The binder, a nanobody, covered a patch of a general stress protein from Balneolaceae where two helical segments and the loops that follow them come together. One stretch was rich in aromatic side chains and included an aspartate. The other was made largely of small and polar residues.

Target sequence: MSLGSQKKKLLKRLQWTFQVEGMNVVMFFGILLFINFHYGFWDYIFLSYGLILMCYILFQGTYYWWVKFSSLNEKPIFERTILSRFRAFKKHNRVAIGLIPIILLIQWYISGKSLNGDNLFGWAIFANLFAICEYINYYHKQLMYDNRNDLDYLLQNRQLKEASLHKDLRDNKI

Starting nanobody: DVQLVESGGGLVQPGGSLRLSCAASESIVKYFSMAWYRQGPGEQRELVAVIYAKGVTNYADSVKGRFTISRDNAKNMVYLLMSNLRPEDTAVYYCNRRNAGPWGQGTQVTVSS

Predicted complex (target, then binder):
């Protein structure tokens, strides 16, 4: 396989990746708007927080893959500025995740000191946990093993692969 | 804590009508979904109708077309207009915020000839 063919294949995968992640952001944001517009904000604070955090982190992922695509496609990028933005994002993510228990307490209080089950409370827990997993997936260890090479790595080394963004931040280089 | 007091229950003949009222102690209730539930003898409590904060309503299939939930936010009231009542509608009816506990005393509705 020629070097030009390998580069073209990687560009296509990167483009598909940020487009799919961008579509996910739009989808979850649409769900957030639908719930708040039709049903109300205060009944679903914990769910809404999880959805907002999911959108925020997935947007960061979309932006990151777009940066990788642009860099490989030899478009100018502002590496120092971009790295600074992701360091700020990482800090913001940690604070927002740390606030999850507080938002849960607020929801508990607002709901009359009860979290009696309906399916939307379960979805609220899922949304907040998914956001935490996405944070780990981008800023610490890769959690998605959806191809043969990544699966082979996991099976051979019996440890999680370092996330691409984490490596870039550690090395101070896109 | 918002307190909710149900009233308006009673004995009614089949095909009759009854209007249940739910008085809330705090005006903050207007920002939340409100619901009516019912529990028959030996049965589990079931959702009857819900009115969301934005005014959207939803009904259990067994009461759709017969019951109407409404709210008066100026008076902190939620209503359930029950029409064409059937013996199977006999239950204690409870008003509460959607997805909340605890429960009040409820109001008894008995449909009997």
């Amino acid at each position: 396989m020629s070097l030009g063919s390998q580069k073209k294949k990687l560009l296509k995968r990167l483009q598909w990746t940020f487009q799919v992640e961008g579509m996910n952001v739009v989808m979850f944001f649409g769900i957030l708007l639908f719930i708040n517009f039709h049903y109300g904000f205060w009944d679903y604070i914990f769910l809404s927080y999880g959805l907002i955090l999911m959108c925020y982190i997935l947007f960061q992922g979309t932006y990151y893959w777009w940066v990788k695509f642009s860099s490989l496609n030899e478009k100018p990028i502002f590496e120092r500025t971009i790295l600074s933005r992701f360091r700020a994002f990482k800090k913001h993510n940690r604070v927002a995740i740390g606030l999850i228990p507080i938002i849960l307490l607020i929801q508990w209080y607002i709901s009359g000191k009860s979290l009696n089950g309906d399916n939307l409370f379960g979805w609220a827990i899922f949304a907040n946990l998914f956001a935490i997993c996405e944070y780990i997936n981008y800023y610490h260890k890769q959690l998605m093993y959806d191809n043969r090479n990544d699966l082979d790595y996991l099976l051979q080394n019996r440890q999680l692969k370092e996330a691409s963004l984490h490596k870039d931040l550690r090395d101070n280089k896109i | 804590d918002v307190q909710l007091v149900e009233s308006g229950g009673g004995l009614v003949q089949p095909g009759g009508s009854l209007r249940l009222s739910c008085a809330a102690s705090e005006s903050i209730v207007k920002y939340f979904s409100m619901a009516w539930y019912r529990q028959g003898p030996g049965e589990q409590r079931e959702l009857v109708a819900v009115i969301y904060a934005k005014g959207v309503t939803n009904y259990a299939d067994s009461v759709k077309g017969r019951f109407t939930i409404s709210r008066d936010n100026a008076k902190n009231m939620v209503y359930l207009l029950m029409s064409n009542l059937r013996p199977e509608d006999t239950a204690v009816y409870y008003c509460n915020r959607r997805n909340a506990g605890p429960w009040g005393q409820g109001t008894q509705v008995t449909v009997s000839s």

None of these binders was made or assayed, and all structures and binding effects were computed. Numbering runs sequentially along each chain and follows no antibody scheme.

In the starting model, the binder's CDR1 laid Tyr31 and Phe32 against target Trp42, with Phe32 also reaching target Ile110, while binder Ser33 hydrogen-bonded to target Asp43. In CDR2, Tyr52, Ala53 and Lys54 gathered around target Tyr39, Ala53 through a hydrogen bond between backbones. Arg97 of CDR3 bonded to the backbone of target Ile110. Each trial was built on and compared with the best design so far, called the parent.

## Trial 1: Ala100

Changing alanine 100 to asparagine appeared to improve predicted binding. The CDR3 alanine had only grazed target Ser111, whereas the asparagine hydrogen-bonded to target Ser114. Neighboring binder Asn99 also settled against target Ser111 and bonded to it. An amide probably suited this polar surface better than a methyl group did. The variant became the parent.

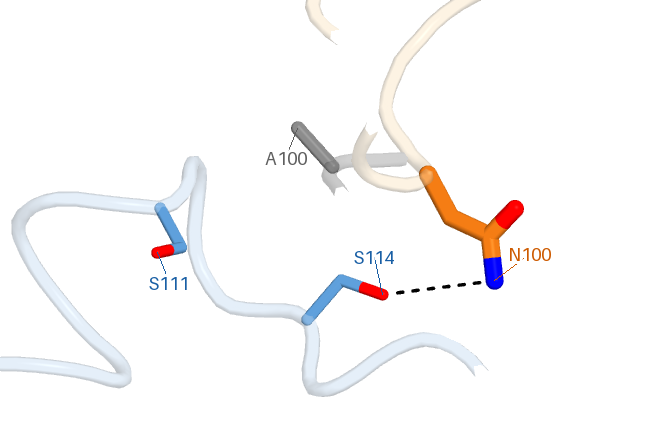
Alanine 100 to asparagine, with the old side chain in gray, the new one in orange, and target Ser111 and Ser114 in blue. These views use one predicted model apiece and draw its polar contacts as dashes; the text counts only contacts that most of the models share.

## Trial 2: Tyr52 and Asn99

Tried tyrosine 52 to lysine with asparagine 99 to glycine; modelled binding dropped sharply. In the parent, Tyr52 had rested on target Tyr39 and Asn99 had bonded to target Ser111. The variant could not be placed reliably on the target. Losing the ring, the amide or both may have been responsible, and neither replacement was kept.

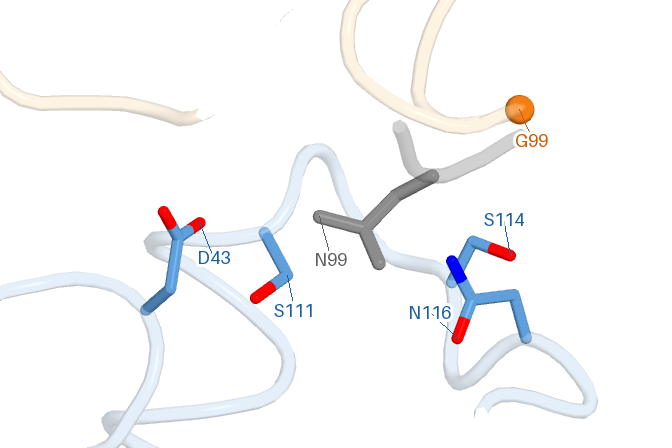
Asparagine 99 to glycine, laid onto the earlier design's pose, with target Asp43, Ser111, Ser114 and Asn116.

## Trial 3: Lys54

Changing lysine 54 to arginine increased the binder's predicted affinity. The lysine had lain along target Phe37, His38, Tyr39 and Gly40. Arginine stayed against Phe37 through Tyr39, added hydrogen bonds to the backbone of target Asn36 and Phe37, and paired its own backbone with that of Tyr39. Its guanidinium group offers several donors, which plausibly suited the exposed carbonyls at the end of a helix. Arg54 joined Asn100 in the parent.

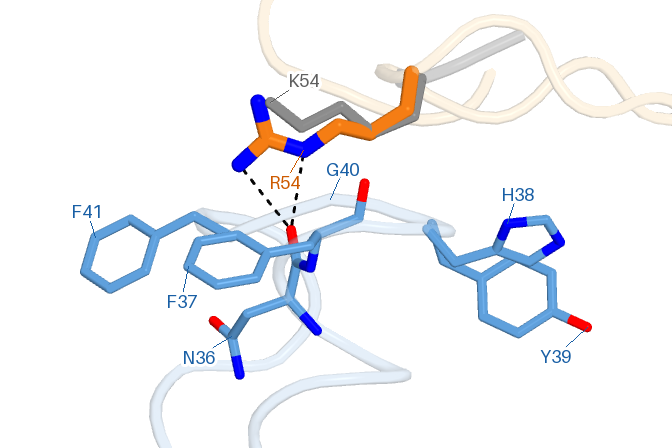
Lysine 54 to arginine, with target Asn36 through Phe41.

## Trial 4: Thr57

Changing threonine 57 to isoleucine appeared to have essentially no effect on computed binding. Neither residue made lasting contact with the target from this CDR2 position. Binder Asn99 lost its backbone hydrogen bond to target Ser114, at no evident cost. The parent was retained.

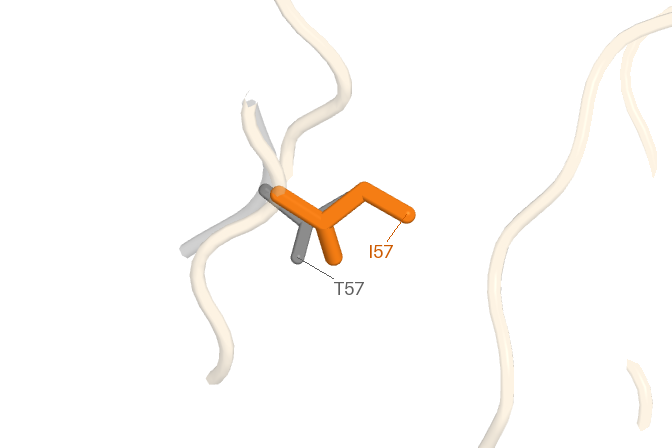
Threonine 57 to isoleucine, with no target residue near enough to be drawn.

## Trial 5: Phe32 and Gly101

Tried phenylalanine 32 to histidine with glycine 101 to glutamate; predicted binding held about steady. Histidine kept the contact with target Ile110 but exchanged the one with target Trp42 for a hydrogen bond to Asp43. The glutamate brushed target Gly112 and Ser114, where glycine had made no stable contact, and binder Val56 came away from target Tyr39. Gains and losses may have cancelled. Neither replacement was carried forward.

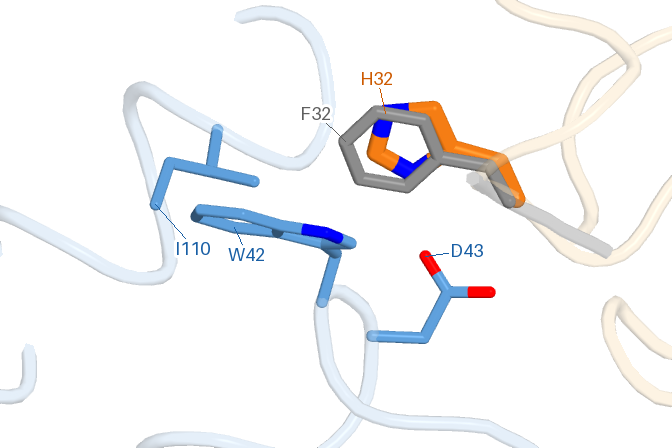
Phenylalanine 32 to histidine, with target Trp42, Asp43 and Ile110.

## Trial 6: Arg54 and Asn99

Changing both arginine 54 and asparagine 99 to tyrosine greatly decreased predicted affinity. No dependable arrangement of the complex emerged. The pair removed the guanidinium that had engaged the target backbone at Asn36 and Phe37, and put a bulky ring where asparagine had fitted against target Ser111 and Ser114. Either change could have done the damage, and both were discarded.

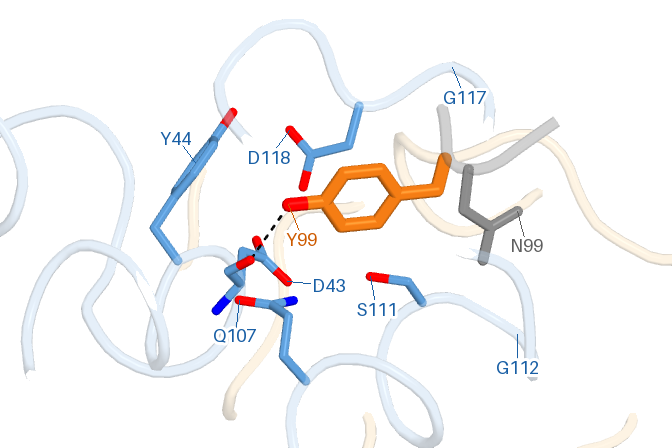
Asparagine 99 to tyrosine, with nearby target residues including Asp43, Tyr44, Ser111 and Asp118.

## Trial 7: Asn99

Changing asparagine 99 to phenylalanine appeared to impair modelled binding. The ring still touched target Ser111 and reached Asp43, Tyr44 and Asp118, but the backbone bond to target Ser114 disappeared. In CDR2, Arg54 lost its backbone pairing with target Tyr39, and Val56 lost contact with the same residue. A nonpolar ring among aspartates was probably a poor match and may have shifted the whole binder. The parent kept Asn99.

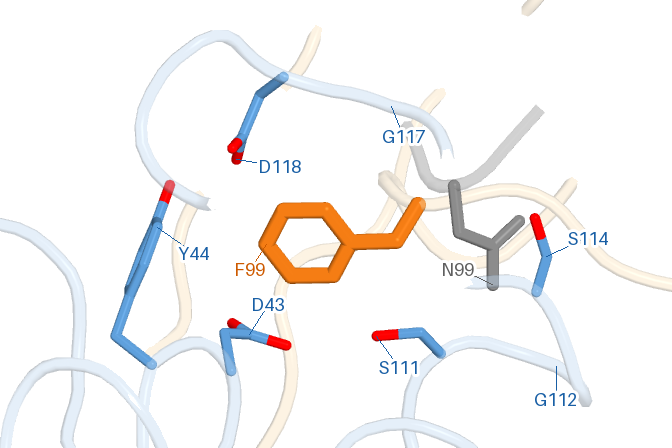
Asparagine 99 to phenylalanine, with target residues including Asp43, Tyr44, Ser111, Ser114 and Asp118.

## Trial 8: Val56

Tried valine 56 to tryptophan; computed binding fell steeply. Valine had sat against target Tyr39, while tryptophan leaned on target His38 and hydrogen-bonded to it. The backbone bonds from binder Arg54 to target Tyr39 and from binder Asn99 to target Ser114 were lost. The large indole may have gained its own contacts by displacing CDR2. It was not kept.

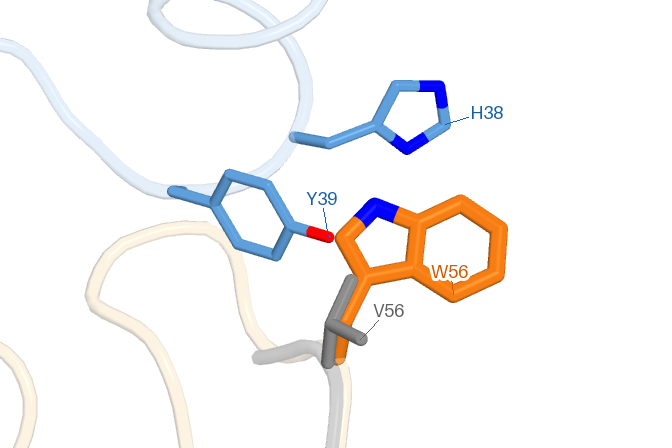
Valine 56 to tryptophan, with target His38 and Tyr39.

## Trial 9: Phe32

Changing phenylalanine 32 to tyrosine strongly decreased the binder's expected affinity. Phenylalanine had nestled against target Trp42 and Ile110, and the variant gave no trustworthy pose. Since histidine had been tolerated here alongside another replacement, polarity alone seemed an unlikely cause. More plausibly, the site lacked room for the added hydroxyl. Phe32 stayed.

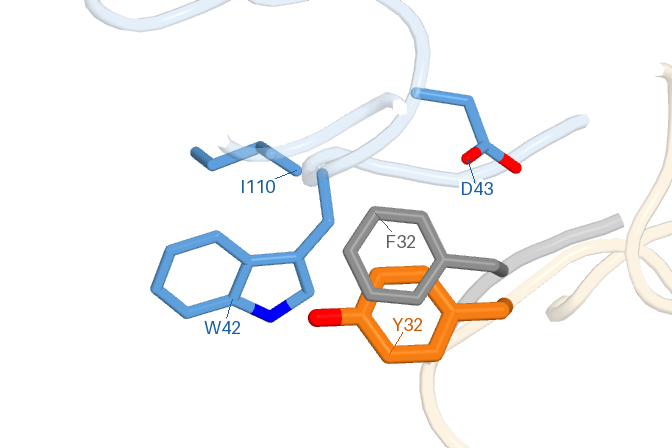
Phenylalanine 32 to tyrosine, with target Trp42, Asp43 and Ile110.

## Trial 10: Arg97

Changing arginine 97 to glutamate appeared to impair predicted binding severely. Arginine had hydrogen-bonded to the backbone of target Ile110; with glutamate, the binder's position was uncertain. A carboxylate cannot donate to a backbone carbonyl, and its charge may have been unwelcome on a surface carrying target Asp43 and Asp118. The parent was unchanged.

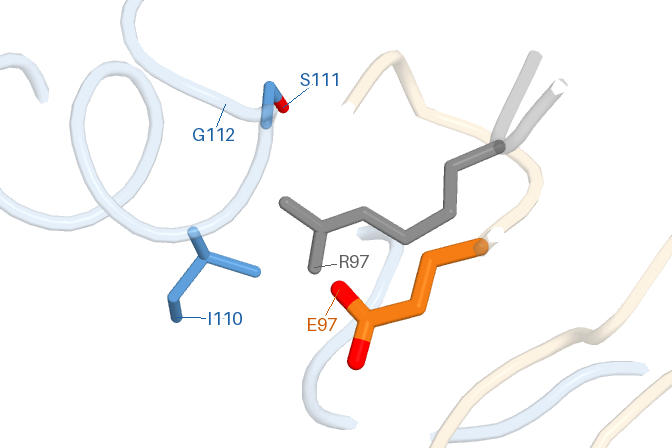
Arginine 97 to glutamate, with target Ile110, Ser111 and Gly112.

## Trial 11: Arg54

Tried arginine 54 to phenylalanine; modelled binding dropped far below the parent's. There was no credible complex to inspect. Although target Phe37, His38 and Tyr39 offered aromatic neighbors, a phenyl ring could not reproduce arginine's bonds to the target backbone. Together with the lysine result, this suggested a preference for a long, positively charged donor. Arg54 was retained.

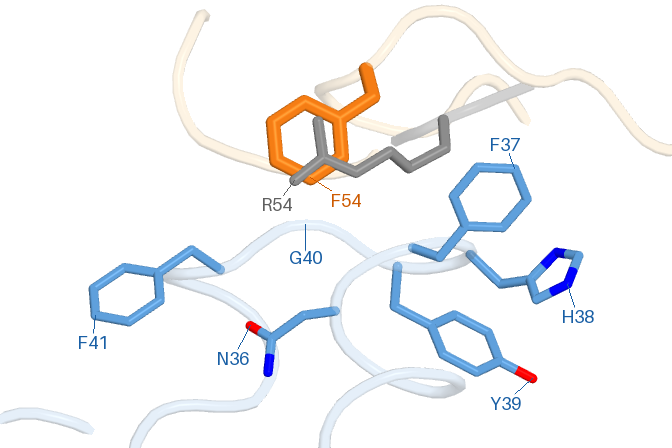
Arginine 54 to phenylalanine, with target Asn36 through Phe41.

## Trial 12: Ser33 and Val56

Changing serine 33 to aspartate and valine 56 to isoleucine greatly lowered computed affinity. Serine had bonded to target Asp43 and valine had touched target Tyr39, but the new contacts could not be established. Repulsion between the aspartates was a reasonable suspect, though the extra bulk of isoleucine could not be excluded. Both replacements were dropped.

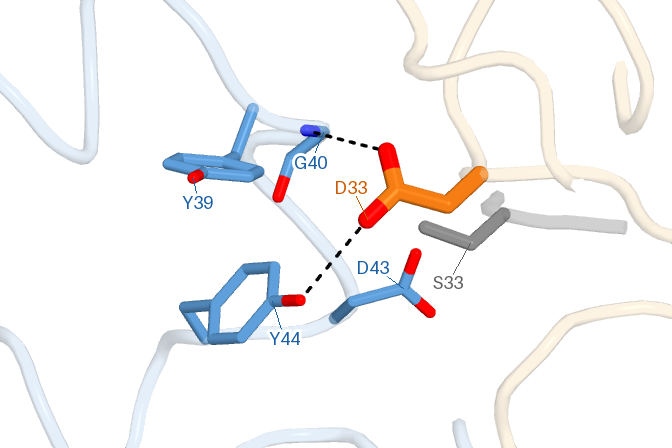
Serine 33 to aspartate, with target Tyr39, Gly40, Asp43 and Tyr44.

## Trial 13: Arg54 and Val56

Changing arginine 54 to isoleucine and valine 56 to tyrosine appeared to weaken predicted binding drastically. The variant found no well-defined place on the target. Isoleucine had no side-chain donor for the backbone of target Asn36 and Phe37, and tyrosine was much larger than the valine beside target Tyr39. Both echoed earlier losses, but their effects could not be separated. The parent stood.

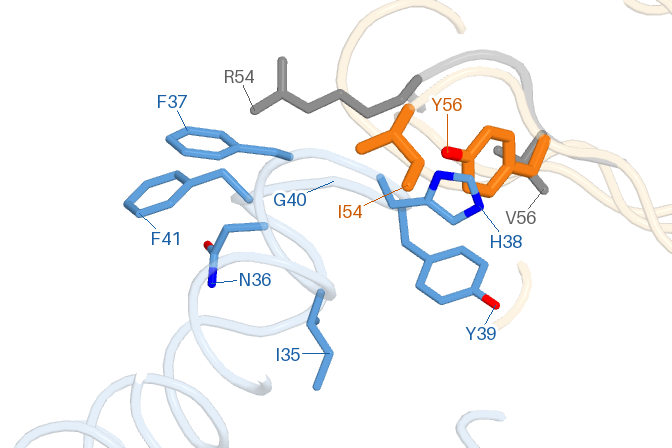
Arginine 54 to isoleucine and valine 56 to tyrosine, laid onto the earlier design's pose, with target Ile35 through Phe41.

## Trial 14: Gly101

Tried glycine 101 to alanine; modelled binding dropped. Neither residue touched the target consistently. Binder Asn99 lost its backbone bond to target Ser114, but that had happened without penalty in trial 4, so the contacts did not explain the result. Glycine was kept.

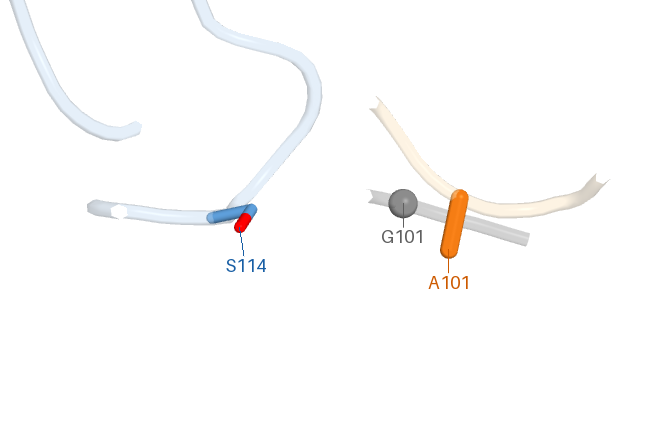
Glycine 101 to alanine, with target Ser114.

## Trial 15: Val56

Changing valine 56 to threonine decreased the binder's predicted affinity. Threonine gave up the contact with target Tyr39 for a hydrogen bond to the backbone of target His38, and binder Asn99 again lost its backbone bond to target Ser114. Because threonine and valine are similar in shape, the result suggested that this position favored a nonpolar group. The replacement was set aside.

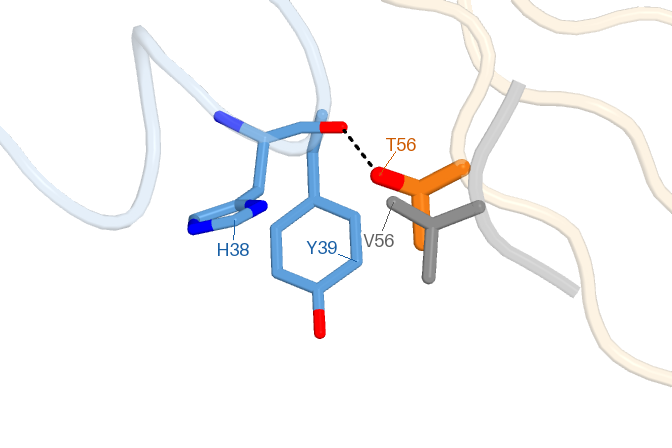
Valine 56 to threonine, with target His38 and Tyr39.

## Trial 16: Val56

Changing valine 56 to glutamine appeared to impair computed binding badly. The model was too uncertain to show what took the place of valine's contact with target Tyr39. Glutamine is both longer and more polar, so it may have combined the drawbacks inferred for tryptophan and threonine. Valine remained in the parent.

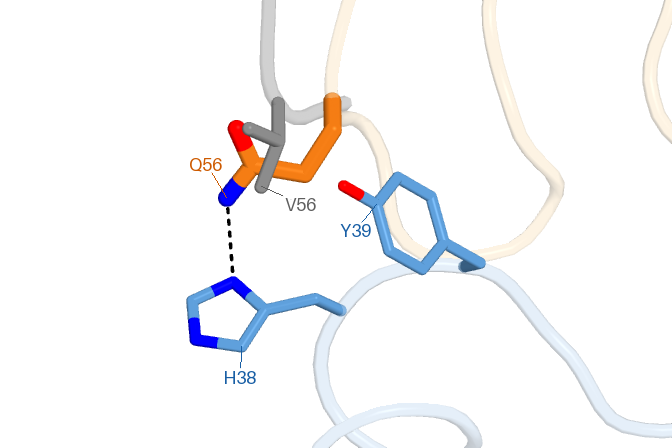
Valine 56 to glutamine, with target His38 and Tyr39.

## Trial 17: Ser33 and Arg98

Tried serine 33 to asparagine with arginine 98 to asparagine; predicted binding rose. Asn33 kept the backbone bond to target Asp43 and lay against that residue, trading serine's side-chain bond to it for one to target Tyr44. Arg98 had only skimmed target Gly117, Asp118 and Asn119, whereas Asn98 sat against Asp118 and bonded to its backbone through both main chain and side chain.

Elsewhere, binder Arg54 gained contact with target Gly40, and binder Asn100 closed onto target Ser114 with a renewed hydrogen bond. Binder Val56 left target Tyr39, and binder Asn99 lost its backbone bond to Ser114. The compact amides may have fitted the two target loops more closely, though neither could be credited alone. Both entered the parent.

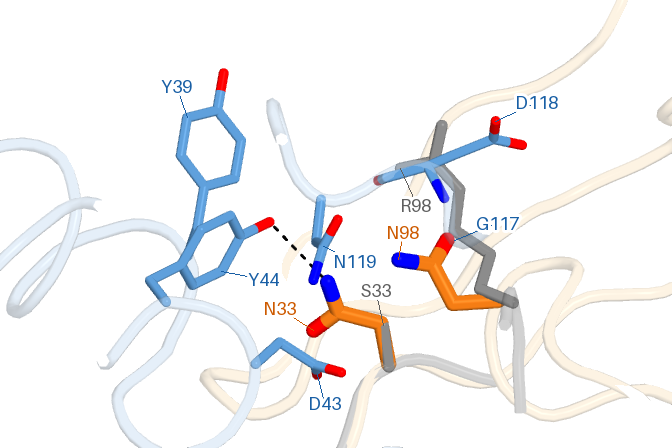
Serine 33 and arginine 98, each changed to asparagine, with target Tyr39, Asp43, Tyr44, Gly117, Asp118 and Asn119.

## Trial 18: Tyr52

Changing tyrosine 52 to leucine sharply decreased expected affinity. The tyrosine had rested against target Tyr39, and without it no convincing complex was predicted. As with the lysine in the paired trial 2, the loss was consistent with a need for a flat aromatic ring at this position. Tyr52 was kept.

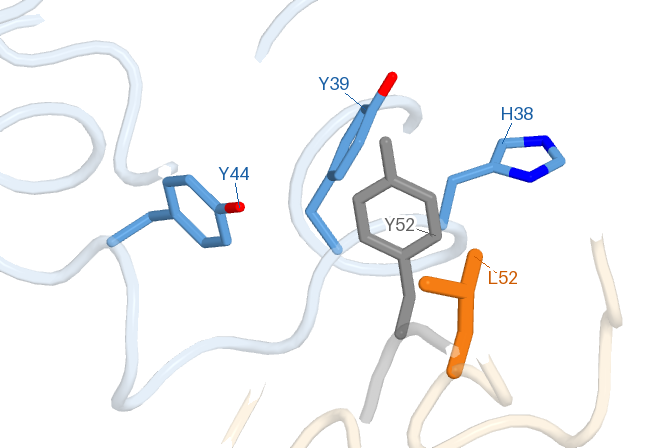
Tyrosine 52 to leucine, with target His38, Tyr39 and Tyr44.

## The final design

The best design came from trial 17. It carried serine 33 to asparagine, lysine 54 to arginine, arginine 98 to asparagine and alanine 100 to asparagine. Its predicted binding was far better than that of the starting nanobody, and its interface was modelled with moderate confidence.

Final sequence: DVQLVESGGGLVQPGGSLRLSCAASESIVKYFNMAWYRQGPGEQRELVAVIYARGVTNYADSVKGRFTISRDNAKNMVYLLMSNLRPEDTAVYYCNRNNNGPWGQGTQVTVSS

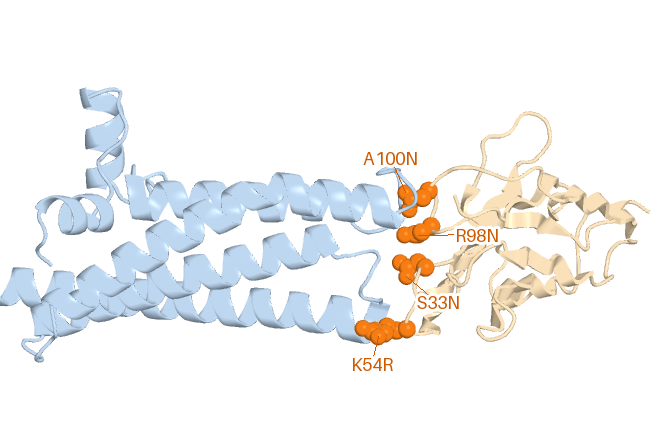
The whole final complex, with the target in pale blue, the binder in pale orange and side chains that differ from the start as orange spheres.

## What the predictions favored

On the target's aromatic stretch, the predictions favored close-fitting rings supported by hydrogen bonds. Binder Tyr31, which was never varied, and Phe32 covered target Trp42, while binder Tyr52 and the Ala53 backbone held target Tyr39. Binder position 54 did best with arginine, which could donate to the backbone at the helix end, and position 56 with small, nonpolar valine, which finished against target His38. Position 33 suited a neutral polar side chain beside target Asp43 and Tyr44.

Along the target's polar stretch from Ser111 to Asp118, they favored short amides at binder positions 98, 99 and 100, bonding largely to the target backbone. Binder Tyr37, in the framework, also bonded to target Asp118. Arginine was much preferred to glutamate at binder position 97, although its bond to target Ile110 was not among the final contacts.

The predictions argued against tyrosine at binder position 32, loss of the ring at 52, hydrophobic residues at 54, bulky or polar residues at 56, aromatic rings at 99 and alanine at 101. They also disfavored negative charge at 97 and, less certainly, at 33.